Engineer: What surface does the binder cover on this AP2 domain-containing protein from Trichococcus?

Analyst: The antibody Fv lies across a helical face and the strands and loops beside it, a mix of aromatic, aliphatic and charged side chains. All structures and binding effects described here are computed, and none is measured.

Engineer: The target sequence is: MIFWLKSDKTNAEYTELNVYKRGILMGGISHHKDDDFWQWWVEGVGKKKTRKMYKEATEDEARRAVEYEI

The starting heavy and light chains are: VH: QVQLKESGPGLVAPSQSLSITCTVSGLDIDQYGFNWVRQPPGKGLEWLGMIVPTERLSYNSTLKSRLSISKDNSKSQIFLKMNSLQTIDDARYYCVRLDVVKPSLDYWGQGTLVTVSA VL: QAVVTQESALTTSPGETVTLTCRSSTGAVTTGNYANWVQEKPDHLFTGLIGATSKRIPGVPARFSGSLIGDKAALTITGAQTEDEAIYFCALDYDKVWVFGGGTKLTVL

Backbone model:
């Protein structure tokens, strides 16, 4: 069972949603209000202090990409 | 224009290893998944494995112990290594792109023929 | 281990509508299996037609459509043409493990 929650990092300029599987944080999507794309990531990908970020044109596409990966 | 082109050894001695390179042009491979699929002469398709954008791997369970898939984003290449080849491994080997948003095996290379001969 | 089953052969005529099916040994095919349809023509030319059950891949003629019908995935060719004579494979995704069907030889007479 997976579920999405809005991150506490969300504000007027920036939206972040996180996805959990069995209560474990697995990844997320984000959008800066000035961008015409959404970013997505999966936990454990990239370096410890720096996530590797991927792009999709829409929120729905970013969600689907993360969900396929986890 | 997206193109995938497989390059392999053609002929492999029994018990040796196979290495095939898929060279991709016209896109950033970092954003897509890639599959390896083979077709033995006169037979159907057999999925071997895949690498997803985050570089996580999945393999055909019956072949997993002999397979290794990797990629090099900077060279725009995906690699297949298969150990301990036997004549049952004769096939045309294909590199196939996967779109992970709406999972689609959409672009296929022309394939490279591999023959295992004594 | 899942087995994916397709008709071995089907025959149709130009202008007719034909439907190819794809059955899973594990139960009903769902959207979570992301059914794909791929066309093989001589010599060893593979072209993706449909992904994610119903997404027509760019450049594929509008006469090709994908759907779920009952418990199976289906490829429908509405108004078959002689160049549609080919072998058609379906593939189903089982939690990031793909399985191909045996292929359907479509003859257009």
């Amino acid at each position: 069972m997976i579920f999405w929650l809005k991150s506490d990092k969300t504000n007027a300029e920036y939206t972040e949603l996180n996805v959990y599987k069995r209560g474990i944080l697995m990844g997320g999507i984000s959008h800066h209000k000035d961008d015409d794309f959404w970013q997505w990531w999966v936990e454990g990908v990239g370096k410890k202090k720096t996530r590797k970020m991927y792009k999709e044109a829409t929120e729905d596409e970013a969600r689907r990409a993360v969900e396929y990966e986890i | 224009q997206v193109q995938l082109k497989e390059s392999g050894p053609g002929l492999v001695a029994p018990s040796q290893s196979l290495s095939i390179t898929c060279t991709v042009s016209g896109l950033d491979i970092d954003q897509y998944g890639f599959n390896w699929v083979r077709q033995p002469p006169g037979k159907g398709l057999e999925w071997l494995g895949m690498i997803v954008p985050t570089e996580r791997l999945s393999y055909n369970s019956t072949l997993k112990s002999r397979l290794s898939i990797s990629k090099d984003n900077s060279k725009s290449q995906i690699f297949l290594k298969m150990n301990s080849l036997q004549t049952i491994d004769d096939a045309r080997y294909y590199c196939v792109r996967l779109d992970v948003v709406k999972p689609s095996l959409d672009y296929w290379g022309q394939g490279t023929l591999v023959t295992v001969s004594a | 281990q899942a087995v994916v089953t397709q008709e071995s052969a089907l025959t149709t005529s130009p202008g007719e509508t034909v439907t190819l099916t794809c059955r899973s040994s594990t139960g009903a095919v769902t959207t979570g299996n992301y059914a794909n349809w791929v066309q093989e023509k001589p010599d060893h030319l593979f072209t993706g037609l449909i992904g994610a059950t119903s997404k027509r891949i760019p450049g594929v003629p509008a006469r090709f459509s994908g759907s779920l019908i009952g418990d199976k995935a289906a490829l429908t060719i509405t108004g078959a043409q002689t160049e549609d004579e080919a072998i058609y494979f379906c593939a189903l995704d089982y939690d990031k493990v793909w399985v191909f069907g045996g292929g359907t030889k479509l003859t257009v007479l």

Numbering runs sequentially along each chain, rather than by an antibody scheme. What does heavy-chain Asp30→Glu, in CDR-H1, do?

Analyst: It is predicted to leave binding about the same. Aspartate forms a salt bridge with Lys52 in a target loop. The longer glutamate keeps that bridge and adds some packing against the lysine, without evident benefit, so the parent sequence stays.

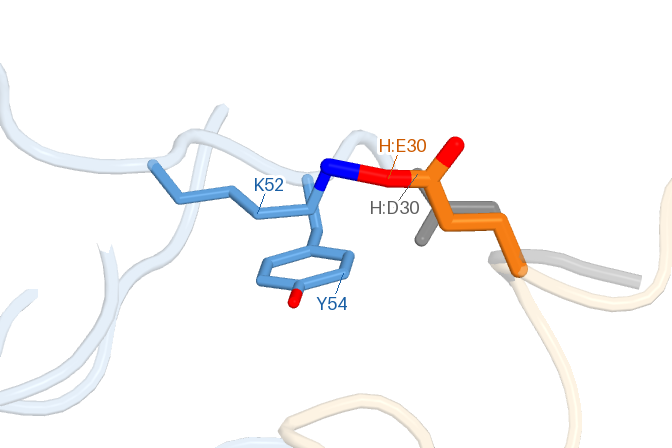
Heavy-chain Asp30→Glu near target Lys52 and Tyr54, with the old side chain gray, the new one orange and target residues blue. In every panel, a dashed line is a polar contact in that particular model; a bond that most other predictions lack is treated as absent in the text.

Engineer: And reversing the charge with heavy-chain Asp30→Arg?

Analyst: Expected affinity again hardly moves, and Asp30 remains. Arginine gives up the salt bridge and only grazes target Tyr54. That suggests the bridge contributes little, as is common when water competes for the charges.

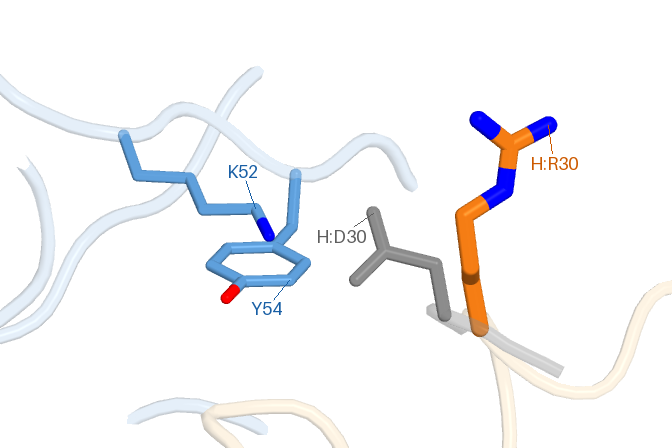
Heavy-chain Asp30→Arg beside target Lys52 and Tyr54.

Engineer: What about heavy-chain Thr54→Tyr, in CDR-H2?

Analyst: This change is predicted to weaken binding greatly and is dropped. Threonine nestles among target Trp40, Val42, Val45, Tyr54 and Glu69, making both side-chain and backbone hydrogen bonds to Glu69. Tyrosine reaches target Trp41 and the Lys52 backbone, but loses Val45 and the side-chain bond. Contacts shift elsewhere too, so the ring is probably too large for this niche.

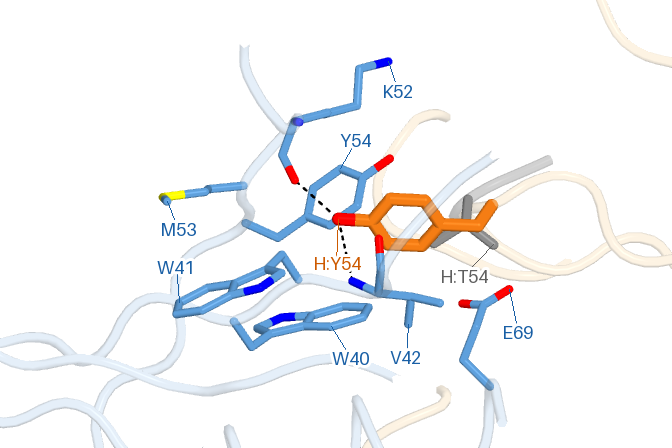
Heavy-chain Thr54→Tyr with target residues including Trp40, Val42, Tyr54 and Glu69.

Engineer: How does light-chain Gly32→Asp, in CDR-L1, fare?

Analyst: No real difference in affinity is expected. Neither residue makes lasting contact with the target, so the new charge has no partner. Glycine stays.

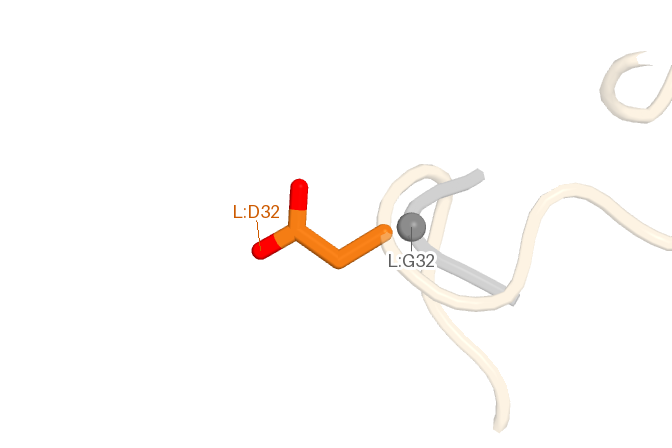
Light-chain Gly32→Asp, with no target residue near enough to draw.

Engineer: What happens with heavy-chain Val52→Leu, in CDR-H2?

Analyst: It is expected to enhance affinity, and this variant becomes the parent sequence. Valine rests against target Glu69 alone, whereas leucine also reaches the neighbouring Tyr68. Light-chain Lys96 gains packing against Glu69 as well. The extra carbon plausibly fills space along the target helix.

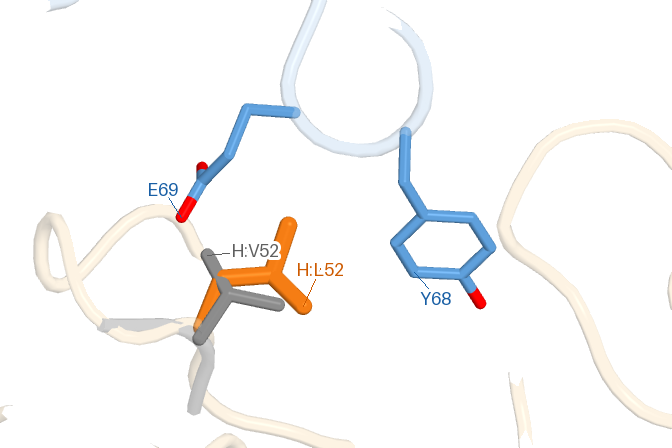
Heavy-chain Val52→Leu beside target Tyr68 and Glu69.

Engineer: Does heavy-chain Asp30→Glu behave differently in this background?

Analyst: Predicted binding is still essentially unchanged. Glutamate again keeps the salt bridge and leans on target Lys52, so the extra length seems unimportant. Aspartate is retained.

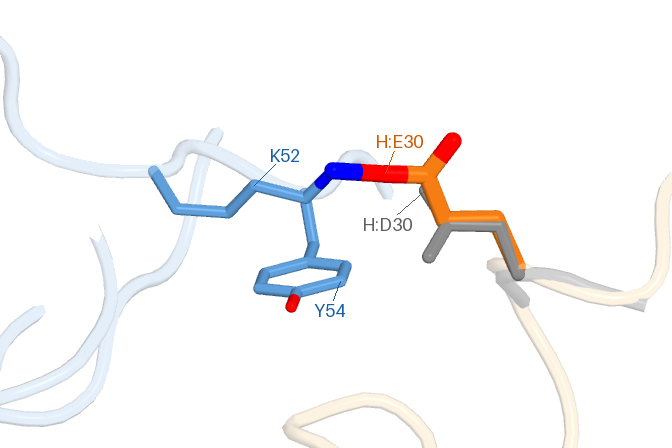
Heavy-chain Asp30→Glu near target Lys52 and Tyr54.

Engineer: And heavy-chain Arg56→Lys, in CDR-H2?

Analyst: Affinity is expected to hold steady. In the current parent sequence, arginine only brushes target Glu69, while lysine donates a hydrogen bond to that residue's backbone. Either flexible cation appears acceptable, and Arg56 stays.

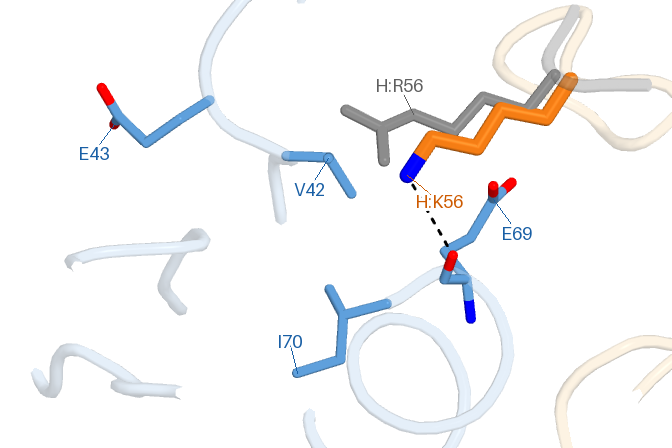
Heavy-chain Arg56→Lys near target Val42, Glu43, Glu69 and Ile70.

Engineer: What about heavy-chain Thr54→Gln together with light-chain Lys96→Val, in CDR-L3?

Analyst: The pair is predicted to weaken binding severely and is discarded. It removes the threonine from its niche, along with a lysine that bonds to the target's Tyr68 backbone and packs against Tyr68 and Glu69. The variant has no reliably modelled binding position, so its contacts are unknown and neither change can be blamed alone.

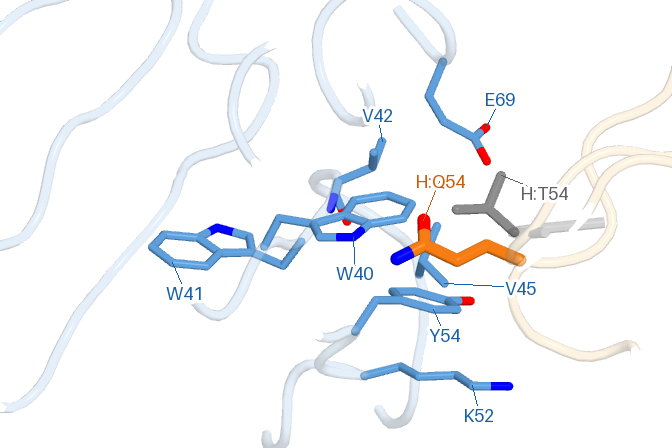
Heavy-chain Thr54→Gln, laid onto the parent sequence's pose, among target residues including Trp40, Val42, Val45 and Glu69.

Engineer: What does light-chain Asp93→Thr, in CDR-L3, do?

Analyst: It is expected to reduce affinity sharply, so Asp93 stays. Aspartate hydrogen-bonds to target Tyr68, and a carboxylate is a good acceptor for a phenolic hydroxyl. Threonine scarcely reaches that tyrosine, and light-chain Lys96 stops packing against it too. The aspartate may therefore help organise this part of the interface.

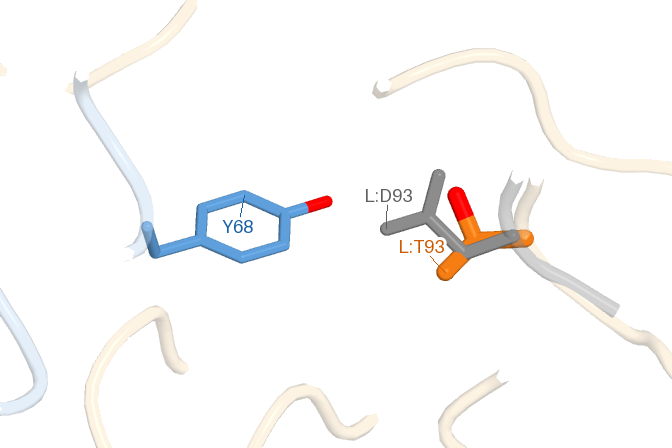
Light-chain Asp93→Thr beside target Tyr68.

Engineer: How about heavy-chain Pro103→Val, in CDR-H3, with light-chain Lys96→Arg?

Analyst: Together they leave predicted binding about level, and neither is kept. Valine lies against target Tyr68 as proline does. Arginine keeps the bond to the Tyr68 backbone and adds one to the target's Glu67 backbone, but loses packing with Glu69. Light-chain Lys55 also comes near the like-charged target Arg64. Gains and losses may cancel.

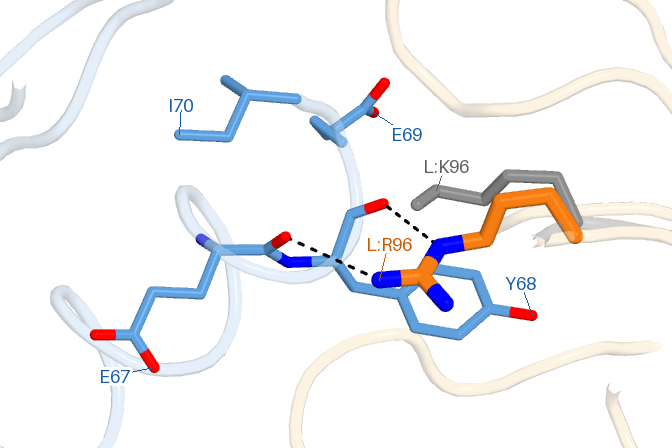
Light-chain Lys96→Arg near target Glu67, Tyr68, Glu69 and Ile70.

Engineer: And light-chain Asp93→Tyr?

Analyst: This variant is predicted to weaken binding by a wide margin and is set aside. The ring packs against target Tyr68, but the hydrogen bond is gone. Light-chain Lys96 trades its packing with Tyr68 and Glu69 for a bond to the Glu69 backbone, and heavy-chain Val101 loses target Arg64. Aromatic contact apparently cannot replace the carboxylate.

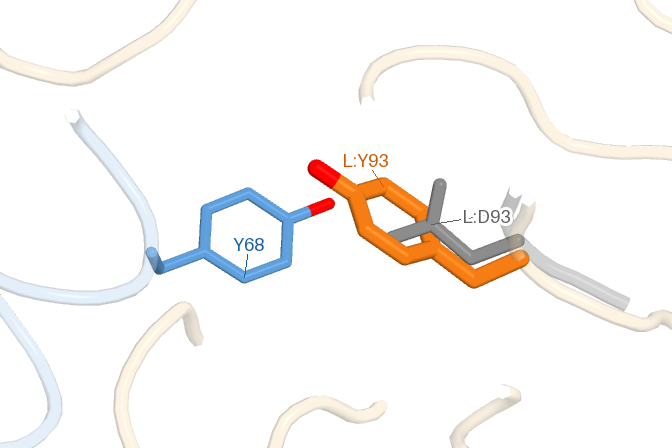
Light-chain Asp93→Tyr beside target Tyr68.

Engineer: What comes of heavy-chain Thr54→Trp?

Analyst: It is expected to reduce affinity greatly, and threonine remains. The indole reaches target Trp41 and Lys52 but loses Val45 and the side-chain hydrogen bond to Glu69. Heavy-chain Pro53 also loses its backbone bond to target Tyr54. New CDR-H1 contacts with that tyrosine do not compensate, which suggests the bulk disturbs how the loop sits.

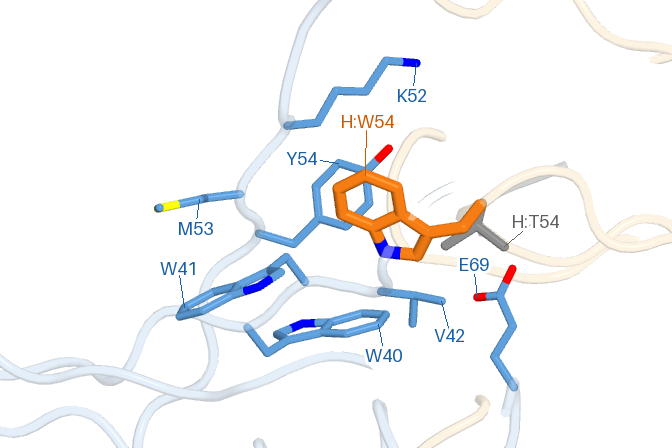
Heavy-chain Thr54→Trp with target residues including Trp40, Trp41, Lys52, Tyr54 and Glu69.

Engineer: What about heavy-chain Lys102→Tyr, in CDR-H3?

Analyst: The change is predicted to strengthen binding and joins Leu52 in the parent sequence. Lysine has no stable target contact, whereas tyrosine packs against Arg64 on the target helix. An aromatic face suits arginine's flat, charged group, and removing a nearby positive charge may also help.

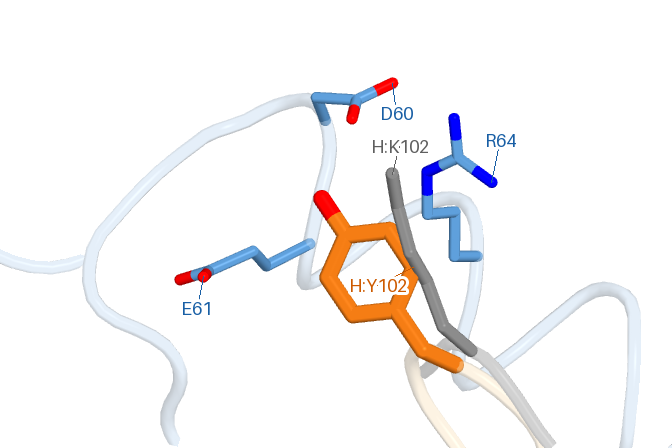
Heavy-chain Lys102→Tyr near target Asp60, Glu61 and Arg64.

Engineer: And heavy-chain Tyr102→Ser combined with light-chain Tyr34→Leu, in CDR-L1?

Analyst: That combination is expected to reduce affinity, so both tyrosines stay. Serine hardly touches target Arg64, and light-chain Lys55 comes close to that like charge. Leucine still packs against target Tyr68, as the tyrosine does. Losing the ring on Arg64 is a plausible cause, but the effects are not separated here.

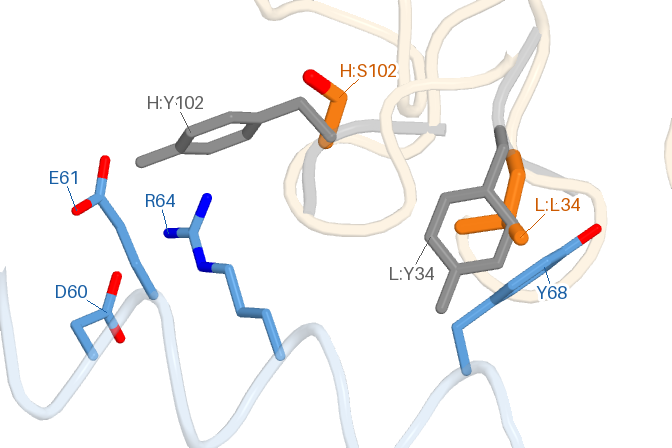
Heavy-chain Tyr102→Ser and light-chain Tyr34→Leu with target Asp60, Glu61, Arg64 and Tyr68.

Engineer: How do heavy-chain Gln31→Asn, in CDR-H1, and heavy-chain Val100→Ile, in CDR-H3, fare together?

Analyst: They are expected to enhance affinity, and both enter the parent sequence. Asparagine, like glutamine, only skims target Tyr54 and Lys55. Isoleucine keeps valine's contacts with target Ala65 and Tyr68 and extends to Trp40 and Glu69, spanning helix and strand. Fuller packing could explain the gain, though no variant isolates either change.

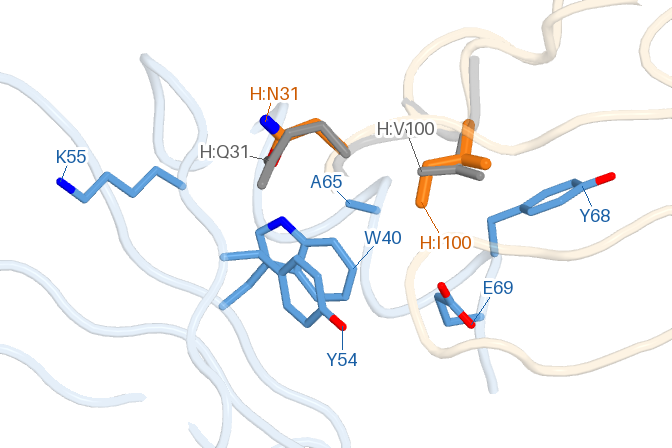
Heavy-chain Val100→Ile and Gln31→Asn with target Trp40, Tyr54, Lys55, Ala65, Tyr68 and Glu69.

Engineer: What does light-chain Lys96→His do?

Analyst: Binding is predicted to stay much as it is, and lysine is retained. Histidine preserves the backbone hydrogen bond and packing with target Tyr68, while losing contact with Glu69. As with arginine, a side chain able to donate that bond seems sufficient.

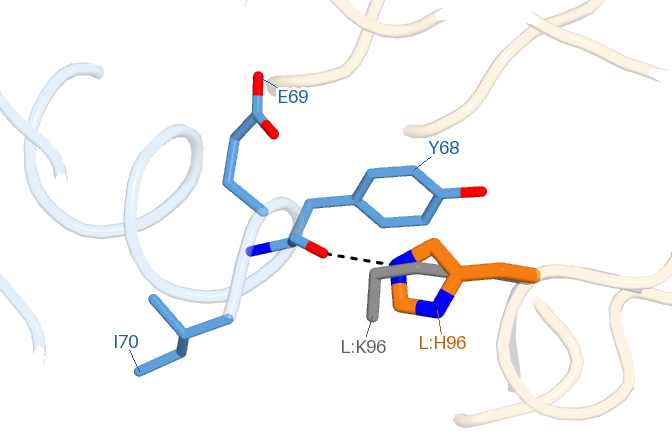
Light-chain Lys96→His near target Tyr68, Glu69 and Ile70.

Engineer: And heavy-chain Arg56→Trp with light-chain Asp93→Phe?

Analyst: This pair is predicted to weaken binding drastically and is not adopted. In the parent sequence, Arg56 now bonds to the backbone of target Glu69 and Ile70, and Asp93 bonds to Tyr68. The variant's placement is too uncertain to give new contacts. Losing Asp93 fits the earlier declines, but the tryptophan's share is unknown.

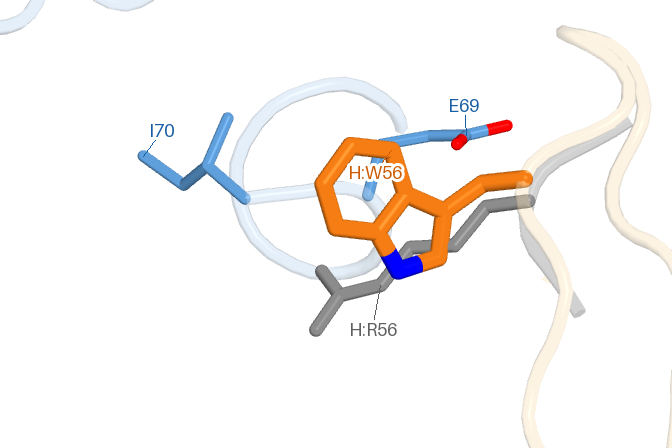
Heavy-chain Arg56→Trp near target Glu69 and Ile70.

Engineer: What about heavy-chain Thr54→Asn?

Analyst: It is expected to reduce affinity steeply, so threonine stays. Asparagine keeps the hydrogen bonds to target Glu69 but loses packing with Trp40 and Val45, and new contacts from nearby heavy-chain residues do not make up for it. Hydrogen bonding alone seems insufficient: the niche probably also needs threonine's branched shape and methyl group.

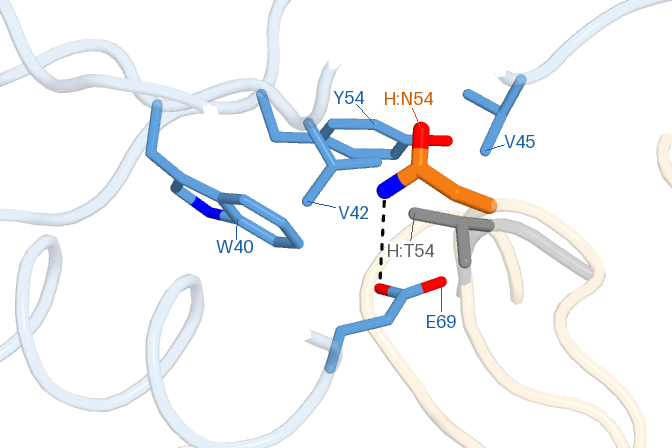
Heavy-chain Thr54→Asn among target Trp40, Val42, Val45, Tyr54 and Glu69.

Engineer: Which design comes out best overall?

Analyst: The one carrying heavy-chain Gln31→Asn, Val52→Leu, Val100→Ile and Lys102→Tyr, with the light chain unchanged. It is predicted to strengthen binding greatly over the start, and its interface is modelled with confidence.

Its sequences are: VH: QVQLKESGPGLVAPSQSLSITCTVSGLDIDNYGFNWVRQPPGKGLEWLGMILPTERLSYNSTLKSRLSISKDNSKSQIFLKMNSLQTIDDARYYCVRLDIVYPSLDYWGQGTLVTVSA VL: QAVVTQESALTTSPGETVTLTCRSSTGAVTTGNYANWVQEKPDHLFTGLIGATSKRIPGVPARFSGSLIGDKAALTITGAQTEDEAIYFCALDYDKVWVFGGGTKLTVL

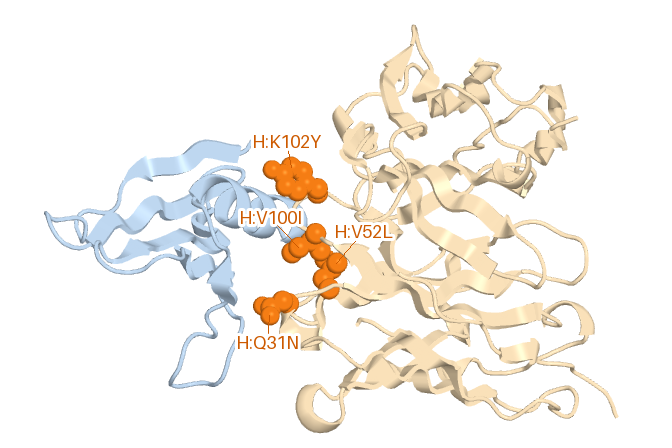
The final complex, with the target pale blue, the binder pale orange and side chains that differ from the start as orange spheres.

Engineer: So what does this target want from a binder?

Analyst: The predictions favor enclosing target Tyr68. Light-chain Asp93 and Trp98 hydrogen-bond to it, while light-chain Tyr34 and heavy-chain Met50, Leu98 and Pro103 pack around it. They also favor threonine at heavy-chain 54, which combines a compact fit with hydrogen bonding to target Glu69.

Around those anchors, predicted gains come with slightly larger aliphatic side chains, heavy-chain Leu52 and Ile100, the latter seen only alongside Asn31. An aromatic ring at heavy-chain 102, against target Arg64, is also favored. Heavy-chain 30 tolerates either charge, heavy-chain 56 takes arginine or lysine, and light-chain 96 accepts the hydrogen-bond donors tried.

The predictions argue against bulky rings or amides at heavy-chain 54, and against giving up the carboxylate at light-chain 93, even when the replacement adds new contacts.